Q: How does a small helical binder grip a surface where hydrophobic side chains lie among both acidic and basic ones? It has to cover the greasy parts while accommodating the charges beside them. The target here is 6-phosphogluconate phosphatase, and the binder is a 64-residue miniprotein.

Target sequence: MDLRLPETDLVIFDCDGVLVDSEELSCRCLSEALGRAGIEMSTAQALKLFLGRSTAAVTEHCRAAGQPLPESFLAELALAVRETFRAQLKPIAGVAAVLAELRLPHCVASSSDLERVRFSLELTGLAPYFGERLYTSQMVQHGKPAPDLFLHAAREMAASPPRTLVIEDSVSGVIAAKAAGMKVWGFVGGAHHRGREGDSLLRDAGADRIFAAMTDFWTEG

Starting binder: LEFLLYLLENGKLTKEELAKILNYLAVKYYKIVANEDDDDTEEERKRKKEMIKKMIRMIAKAFQ

A model of the two together, with the target as the first chain:
């Protein structure tokens, strides 16, 4: 039990943009890969178009625009992302301290596949806080904004939705948490949120609290 | 944007359709914040942002 989180039995963390500061790096890799394929798109443009979207959305966007990507594009992108993460991926500032103080059950629920989640958590030193309590969209029928992923995580962790808190940084993730009947806090301190007015969108998506720094996690909302 | 609002107000959209609209709205919002539509005045940008936020609230309710 944690008295600073009353009426809460479980905390579910999104991974990208909440635990690891990965979203801007991923979009930079995408921008560079598109450039190598002859499609000019800045990192800022890639963030605006594809943040939180699948690689299939990227290939379809380019195909619909008359600029189909080479067959090798996704494999080359995956390698570039992995190399860039190994060199540059950092935990979200202050999140390790939050996890060290957290006395409630907690887990990860991510739209990224399990291998990517494990890799990211190992690189940033956060893996010991979660063990095998990692849940991904591959494990459910419908990803965010459908509630399936968060309901799956709560079921696996033996917690009821009304006593579950989700930490999310995306509109689709906030909507998914509310659809699951859970409390959700929107975190806007990741690098990809700089200059985007994300607090406004997350509040309208249903976030119960918005915060920009993990050092504020334990303060009143 | 006005046509999408009409569809949300009057249509019986599937959750798959709502998710696609949500993705489009987020993309559009970020383009407006980045001032990529150079013909818009500040007032036009504000109006478009408010319309998008309204539609996101409608989609959020539909998933509840």
């Amino acid at each position: 039990m944690d008295l600073r989180l009353p009426e809460t039995d479980l905390v579910i963390f999104d991974c990208d943009g909440v635990l690891v500061d990965s979203e801007e790096l991923s979009c930079r890799c995408l921008s560079e890969a598109l450039g190598r394929a002859g499609i000019e798109m800045s990192t800022a443009q890639a963030l605006k178009l594809f943040l939180g979207r699948s690689t299939a959305a990227v290939t379809e966007h380019c195909r619909a625009a008359g600029q189909p990507l080479p067959e090798s594009f996704l494999a080359e992108l995956a390698l570039a992302v992995r190399e860039t993460f190994r060199a540059q991926l950092k935990p979200i500032a202050g999140v390790a301290a939050v996890l060290a103080e957290l006395r409630l059950p907690h887990c990860v629920a991510s739209s990224s596949d399990l291998e990517r989640v494990r890799f990211s958590l190992e690189l940033t030193g956060l893996a010991p806080y979660f063990g095998e309590r990692l849940y991904t969209s591959q494990m459910v029928q419908h990803g965010k904004p459908a509630p399936d992923l968060f309901l799956h995580a709560a079921r696996e962790m033996a917690a009821s939705p009304p006593r579950t808190l989700v930490i999310e940084d995306s509109v689709s993730g906030v909507i998914a948490a509310k659809a699951a009947g859970m409390k959700v806090w929107g975190f806007v301190g990741g690098a990809h949120h700089r200059g985007r007015e994300g607090d406004s969108l997350l509040r309208d998506a249903g976030a119960d609290r918005i915060f920009a720094a993990m050092t504020d996690f334990w303060t009143e909302g | 944007l006005e046509f999408l609002l009409y569809l949300l107000e009057n249509g019986k959209l599937t959750k798959e359709e709502l998710a696609k609209i949500l993705n489009y709205l987020a993309v559009k919002y970020y383009k407006i914040v980045a001032n990529e539509d150079d013909d818009d005045t500040e007032e036009e940008r504000k109006r478009k942002k408010e319309m998008i936020k309204k539609m996101i609230r409608m989609i959020a309710k539909a998933f509840q």

A: Each design applies edits to the template, meaning the best binder so far. Every structure and outcome comes from computational prediction, with nothing measured in a lab.

Q: Binder F63, in helix 3, rests against target P145, A146 and I175. With F63→I, is the binder predicted to become less sticky?

A: Yes, far less sticky, and the template stays. The binder can no longer be placed with confidence. A smaller, branched isoleucine probably cannot cover this nonpolar patch as the flat ring does.

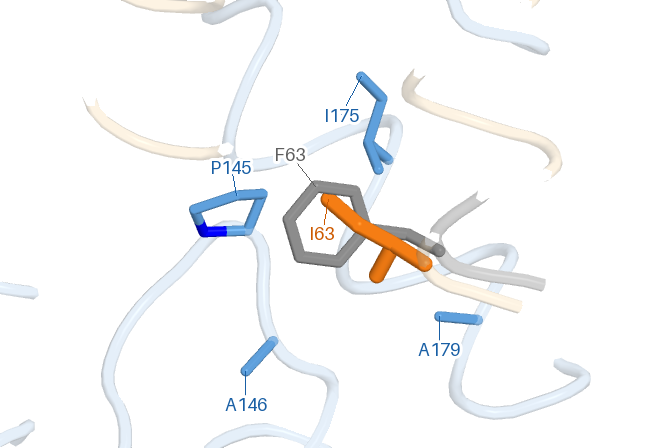
F63→I, with the old side chain gray, the new one orange, and target P145, A146, I175 and A179 blue. The close-ups each come from a single predicted structure, whose polar contacts are dashed; some don't hold up in repeat predictions, and the text doesn't count them.

Q: The binder's own K48, in helix 3, has no lasting contact with the target. Does K48→R leave predicted binding unchanged?

A: Yes, essentially unchanged, so lysine stays. Arginine keeps the charge and finds no partner either. Binder Y29 loses its hydrogen bond to target E197, apparently at little cost.

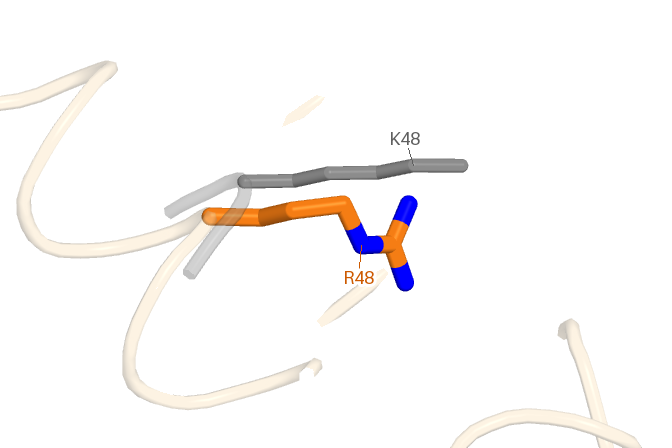
Binder K48→R, with no target residue near enough to draw.

Q: In helix 2, binder Y30 touches target R196 and L201, and binder V33 touches target R196 and E197. In helix 3, binder A60 meets target I175 and A205. Will the target be bound less tightly after Y30→R, V33→F and A60→I?

A: Yes, far less tightly by prediction, and none is kept. No reliable binding arrangement emerges. Arginine may repel target R196, and the other two may crowd their sites, but the effects cannot be separated.

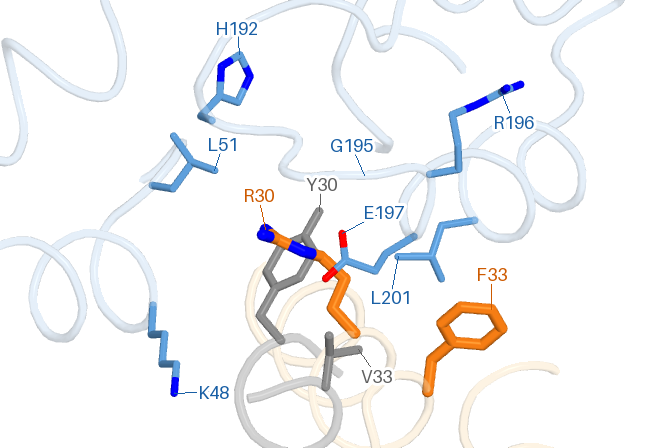
Y30→R and V33→F, with target residues including R196, E197 and L201.

Q: Binder K53, in helix 3, hydrogen-bonds to target S200 and leans on target D204. Would K53→R help or hurt the interaction?

A: It is predicted to help, and this becomes the template. Arginine lies against both residues and forms a salt bridge with D204. Its longer reach and broad charged tip probably meet the carboxylate more easily.

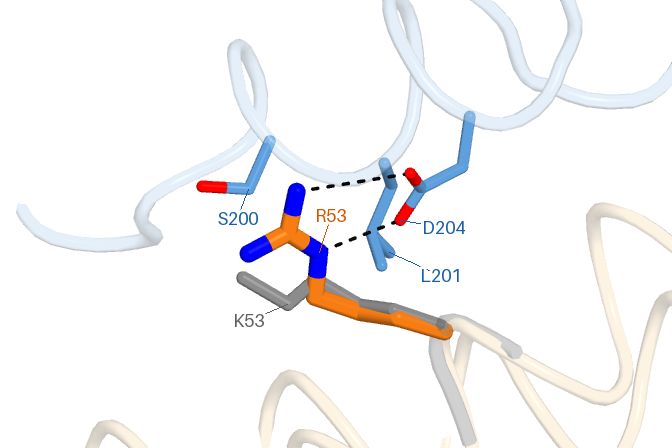
K53→R beside target S200, L201 and D204.

Q: Binder K31, in helix 2, only grazes target K48 and L49. Quick question: does K31→S make it bind better?

A: Yes, predicted binding goes up, and the edit joins the template. Serine merely brushes target K48, so the contacts explain little. Removing a positive charge near that lysine may relieve repulsion.

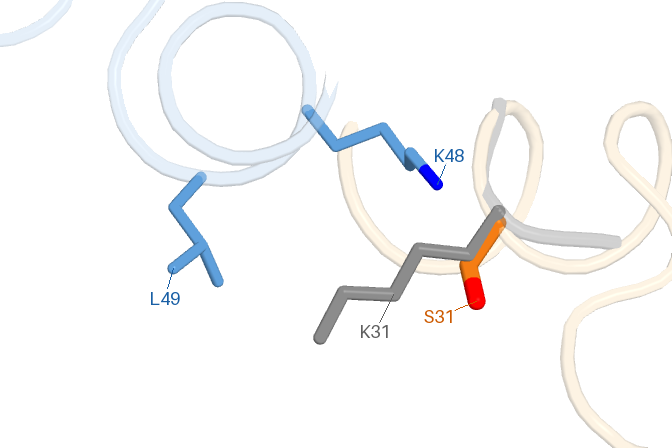
K31→S beside target K48 and L49.

Q: Binder R57, in helix 3, forms a salt bridge with target D204. Binder F63 covers target P145, A146 and I175, and the binder's terminal Q64 skims target K178 and A179. Comment on whether combining R57→F, F63→Y and Q64→K favors or disfavors binding.

A: It disfavors predicted binding, so the template stands. The binder sits differently, with Y63 touching target P147 and hydrogen-bonding to target D148, while its F57 and K64 make no consistent contact. Losing the salt bridge and moving the ring off its patch could both contribute.

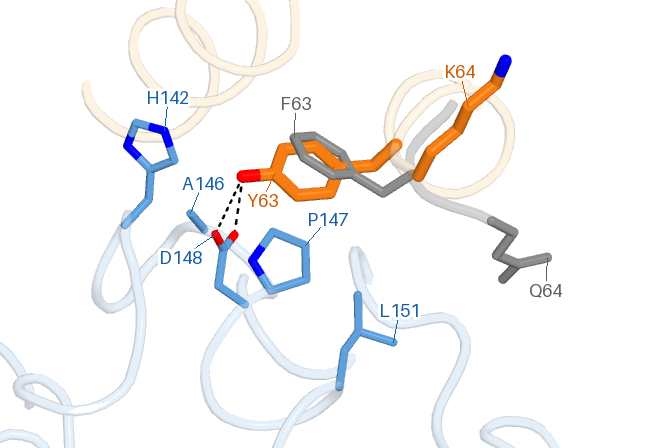
F63→Y and Q64→K near target A146, P147 and D148, with the old binder laid onto the new pose.

Q: Binder Y29, in helix 2, hydrogen-bonds to target E197 and presses against target L201. With Y29→L, does the binder become less sticky?

A: Yes, it is expected to be much less sticky, and tyrosine stays. The prediction settles on no convincing complex. Leucine is hydrophobic but lacks the ring and hydroxyl that probably let tyrosine serve both neighbors.

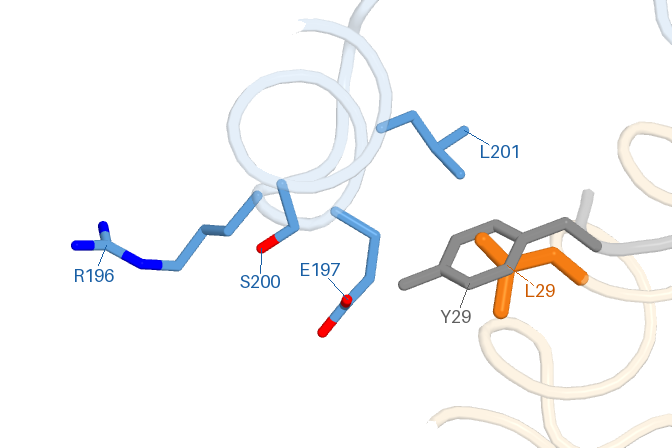
Y29→L among target R196, E197, S200 and L201.

Q: In helix 2, binder L22 contacts target P145, V171, S172 and I175, and binder V27 contacts target K48 and L49. Binder E36, in a loop, has a salt bridge to target K48. Do L22→V, V27→W and E36→W leave binding unchanged?

A: Yes, modelled binding is about the same, and none is carried forward. Valine barely reaches its patch. Binder W27 lies against target K48, L49 and R53, hydrogen-bonding to the backbone of the first two, while binder W36 trades the salt bridge for a backbone hydrogen bond. Gains and losses may cancel.

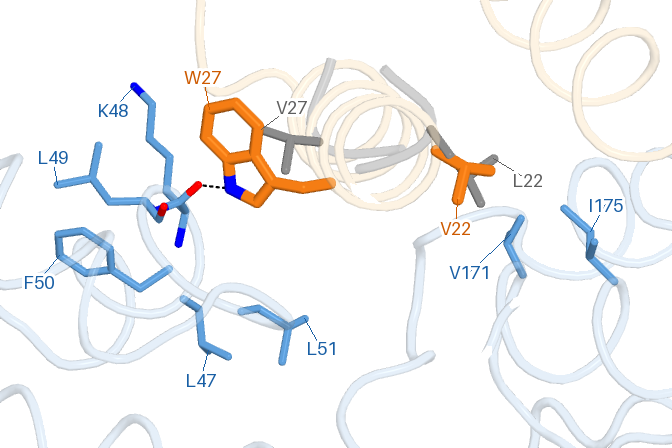
V27→W and L22→V, with target residues including K48, L49, V171 and I175.

Q: Target E197 takes a hydrogen bond from binder Y29 and a salt bridge from binder K49, in helix 3. Binder A60 sits against target I175 and A205. Will the target be bound less tightly after Y29→A, K49→V and A60→E?

A: Yes, predicted binding is far weaker, and the template holds. There is no trustworthy placement to inspect. Plausible causes are stripping E197 of both polar partners and putting a charge against a nonpolar patch.

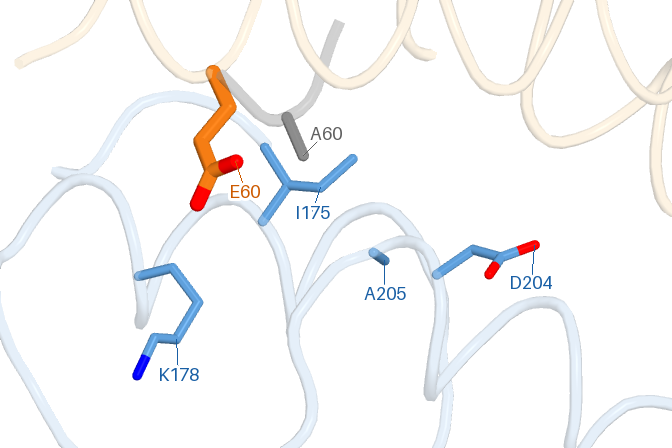
A60→E near target I175, K178, D204 and A205.

Q: Take that salt bridge from binder K49 to target E197 alone. Would K49→N help or hurt?

A: It hurts in the prediction, so lysine stays. The shorter, neutral asparagine makes no stable contact. Binder Y29 also loses its hydrogen bond to E197, and binder V33 leaves target R196, suggesting that the lysine helps hold this target loop against the binder.

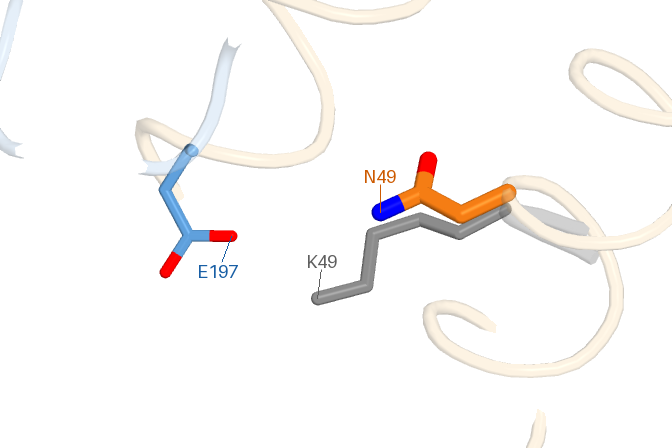
K49→N beside target E197.

Q: In helix 2, binder A26 grazes target L201, and binder Y30 lies on target R196 and L201. Binder N35, in a loop, has no regular partner. Do A26→L, Y30→Q and N35→G make it bind better?

A: Yes, computed binding goes up, and all three enter the template. Leucine reaches target V171. Glutamine touches target K48 and hydrogen-bonds to the backbone of target R196, while glycine stays off the interface. Binder Q64 gains contact with target K178, though binder L22 and V33 lose some packing. The added hydrophobic contact and hydrogen bond may explain the gain, but no single edit can be credited.

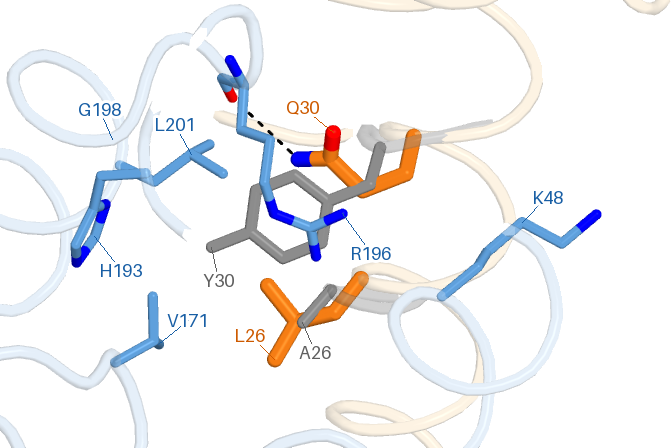
Y30→Q and A26→L, with target residues including K48, V171, R196 and L201.

Q: In this template, binder S31 hydrogen-bonds to target K48. Comment on whether S31→Q favors or disfavors binding.

A: It is predicted to do neither, and serine stays. Glutamine has no persistent contact, so the hydrogen bond looks dispensable, although packing shifts elsewhere may compensate. This fits the idea that what matters here is removing the original lysine's charge.

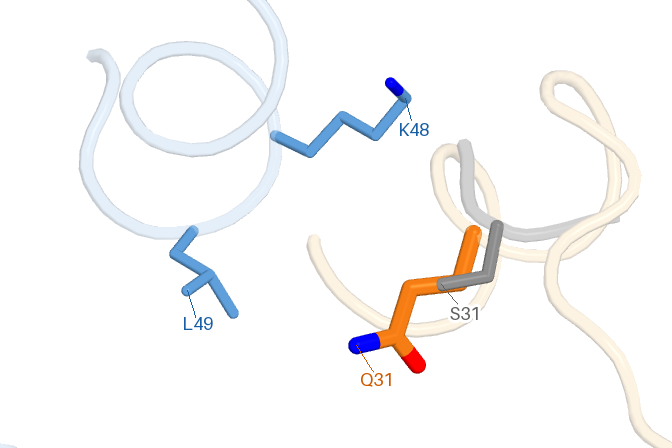
S31→Q beside target K48 and L49.

Q: Binder Y29 now lies against target E197 and L201, still hydrogen-bonding to the glutamate. With Y29→N, does the binder become less sticky?

A: Yes, far less sticky in the model, so the edit is dropped. Asparagine scarcely reaches target L201, and binder Q30 loses its bond to the target backbone. Since neither leucine nor a small polar residue substitutes, the ring's size and reach probably matter.

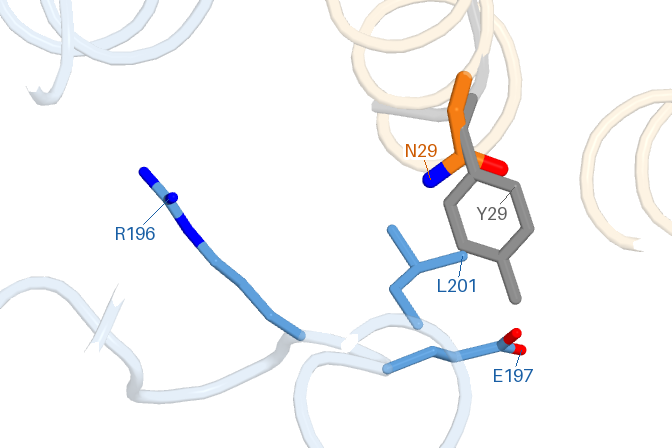
Y29→N among target R196, E197 and L201.

Q: Binder R53 touches target S200 and forms a salt bridge with target D204. Does R53→E leave binding unchanged?

A: No, predicted binding goes down, and arginine stays. Glutamate still touches D204, likely replacing attraction with repulsion. Binder Y29 also loses its hold on target E197.

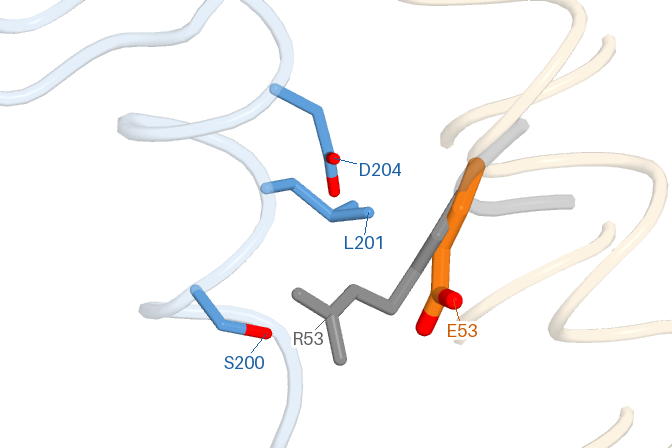
Binder R53→E beside target S200, L201 and D204.

Q: Binder I56, in helix 3, rests against target D204. Will the target be bound less tightly after I56→R?

A: Yes, far less tightly by prediction, and isoleucine stays. No dependable complex forms in the model. Despite the nearby acid, this position probably lies too enclosed for a long, charged side chain.

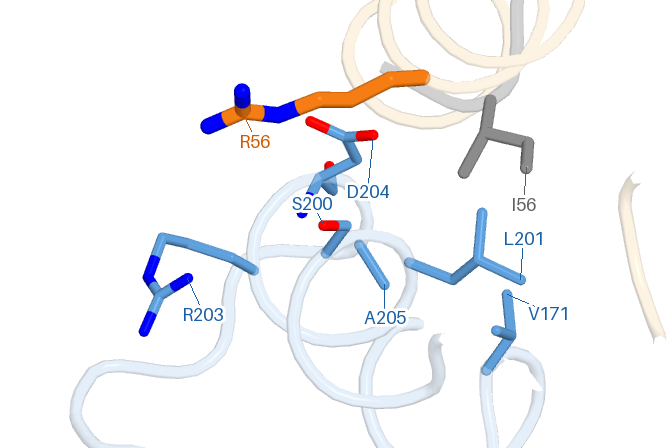
I56→R laid onto the template's pose, with target residues including V171, L201, D204 and A205.

Q: Which design comes out best overall?

A: The one carrying A26→L, Y30→Q, K31→S, N35→G and K53→R. It is predicted to bind far better than the start, with a confidently modelled interface.

Final binder: LEFLLYLLENGKLTKEELAKILNYLLVKYQSIVAGEDDDDTEEERKRKKEMIRKMIRMIAKAFQ

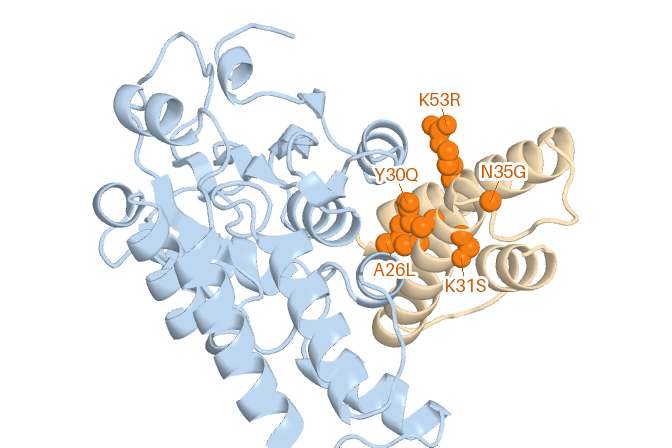
The final complex, with the target pale blue, the binder pale orange, and side chains that differ from the start as orange spheres.

Q: What does this target want from a binder?

A: The predictions favor two aromatic anchors: binder Y29 against target E197 and L201, and binder F63 on target P145, A146 and I175. They also favor positive charges facing the target's acids, with binder K49 at target E197 and binder R53 at target D204. Binder R57 pairs with D204 too, though its contribution is not isolated.

Between these, the favored binder keeps nonpolar I56 and, on evidence from combined edits only, a small A60, a leucine at 26 and a hydrogen-bonding glutamine at 30. A neutral polar residue suits binder position 31, beside target K48.

In the binder, the predictions argue against shrinking either aromatic anchor, removing the charge at 49, or placing lysine at 31, an acid at 53 or arginine at 56.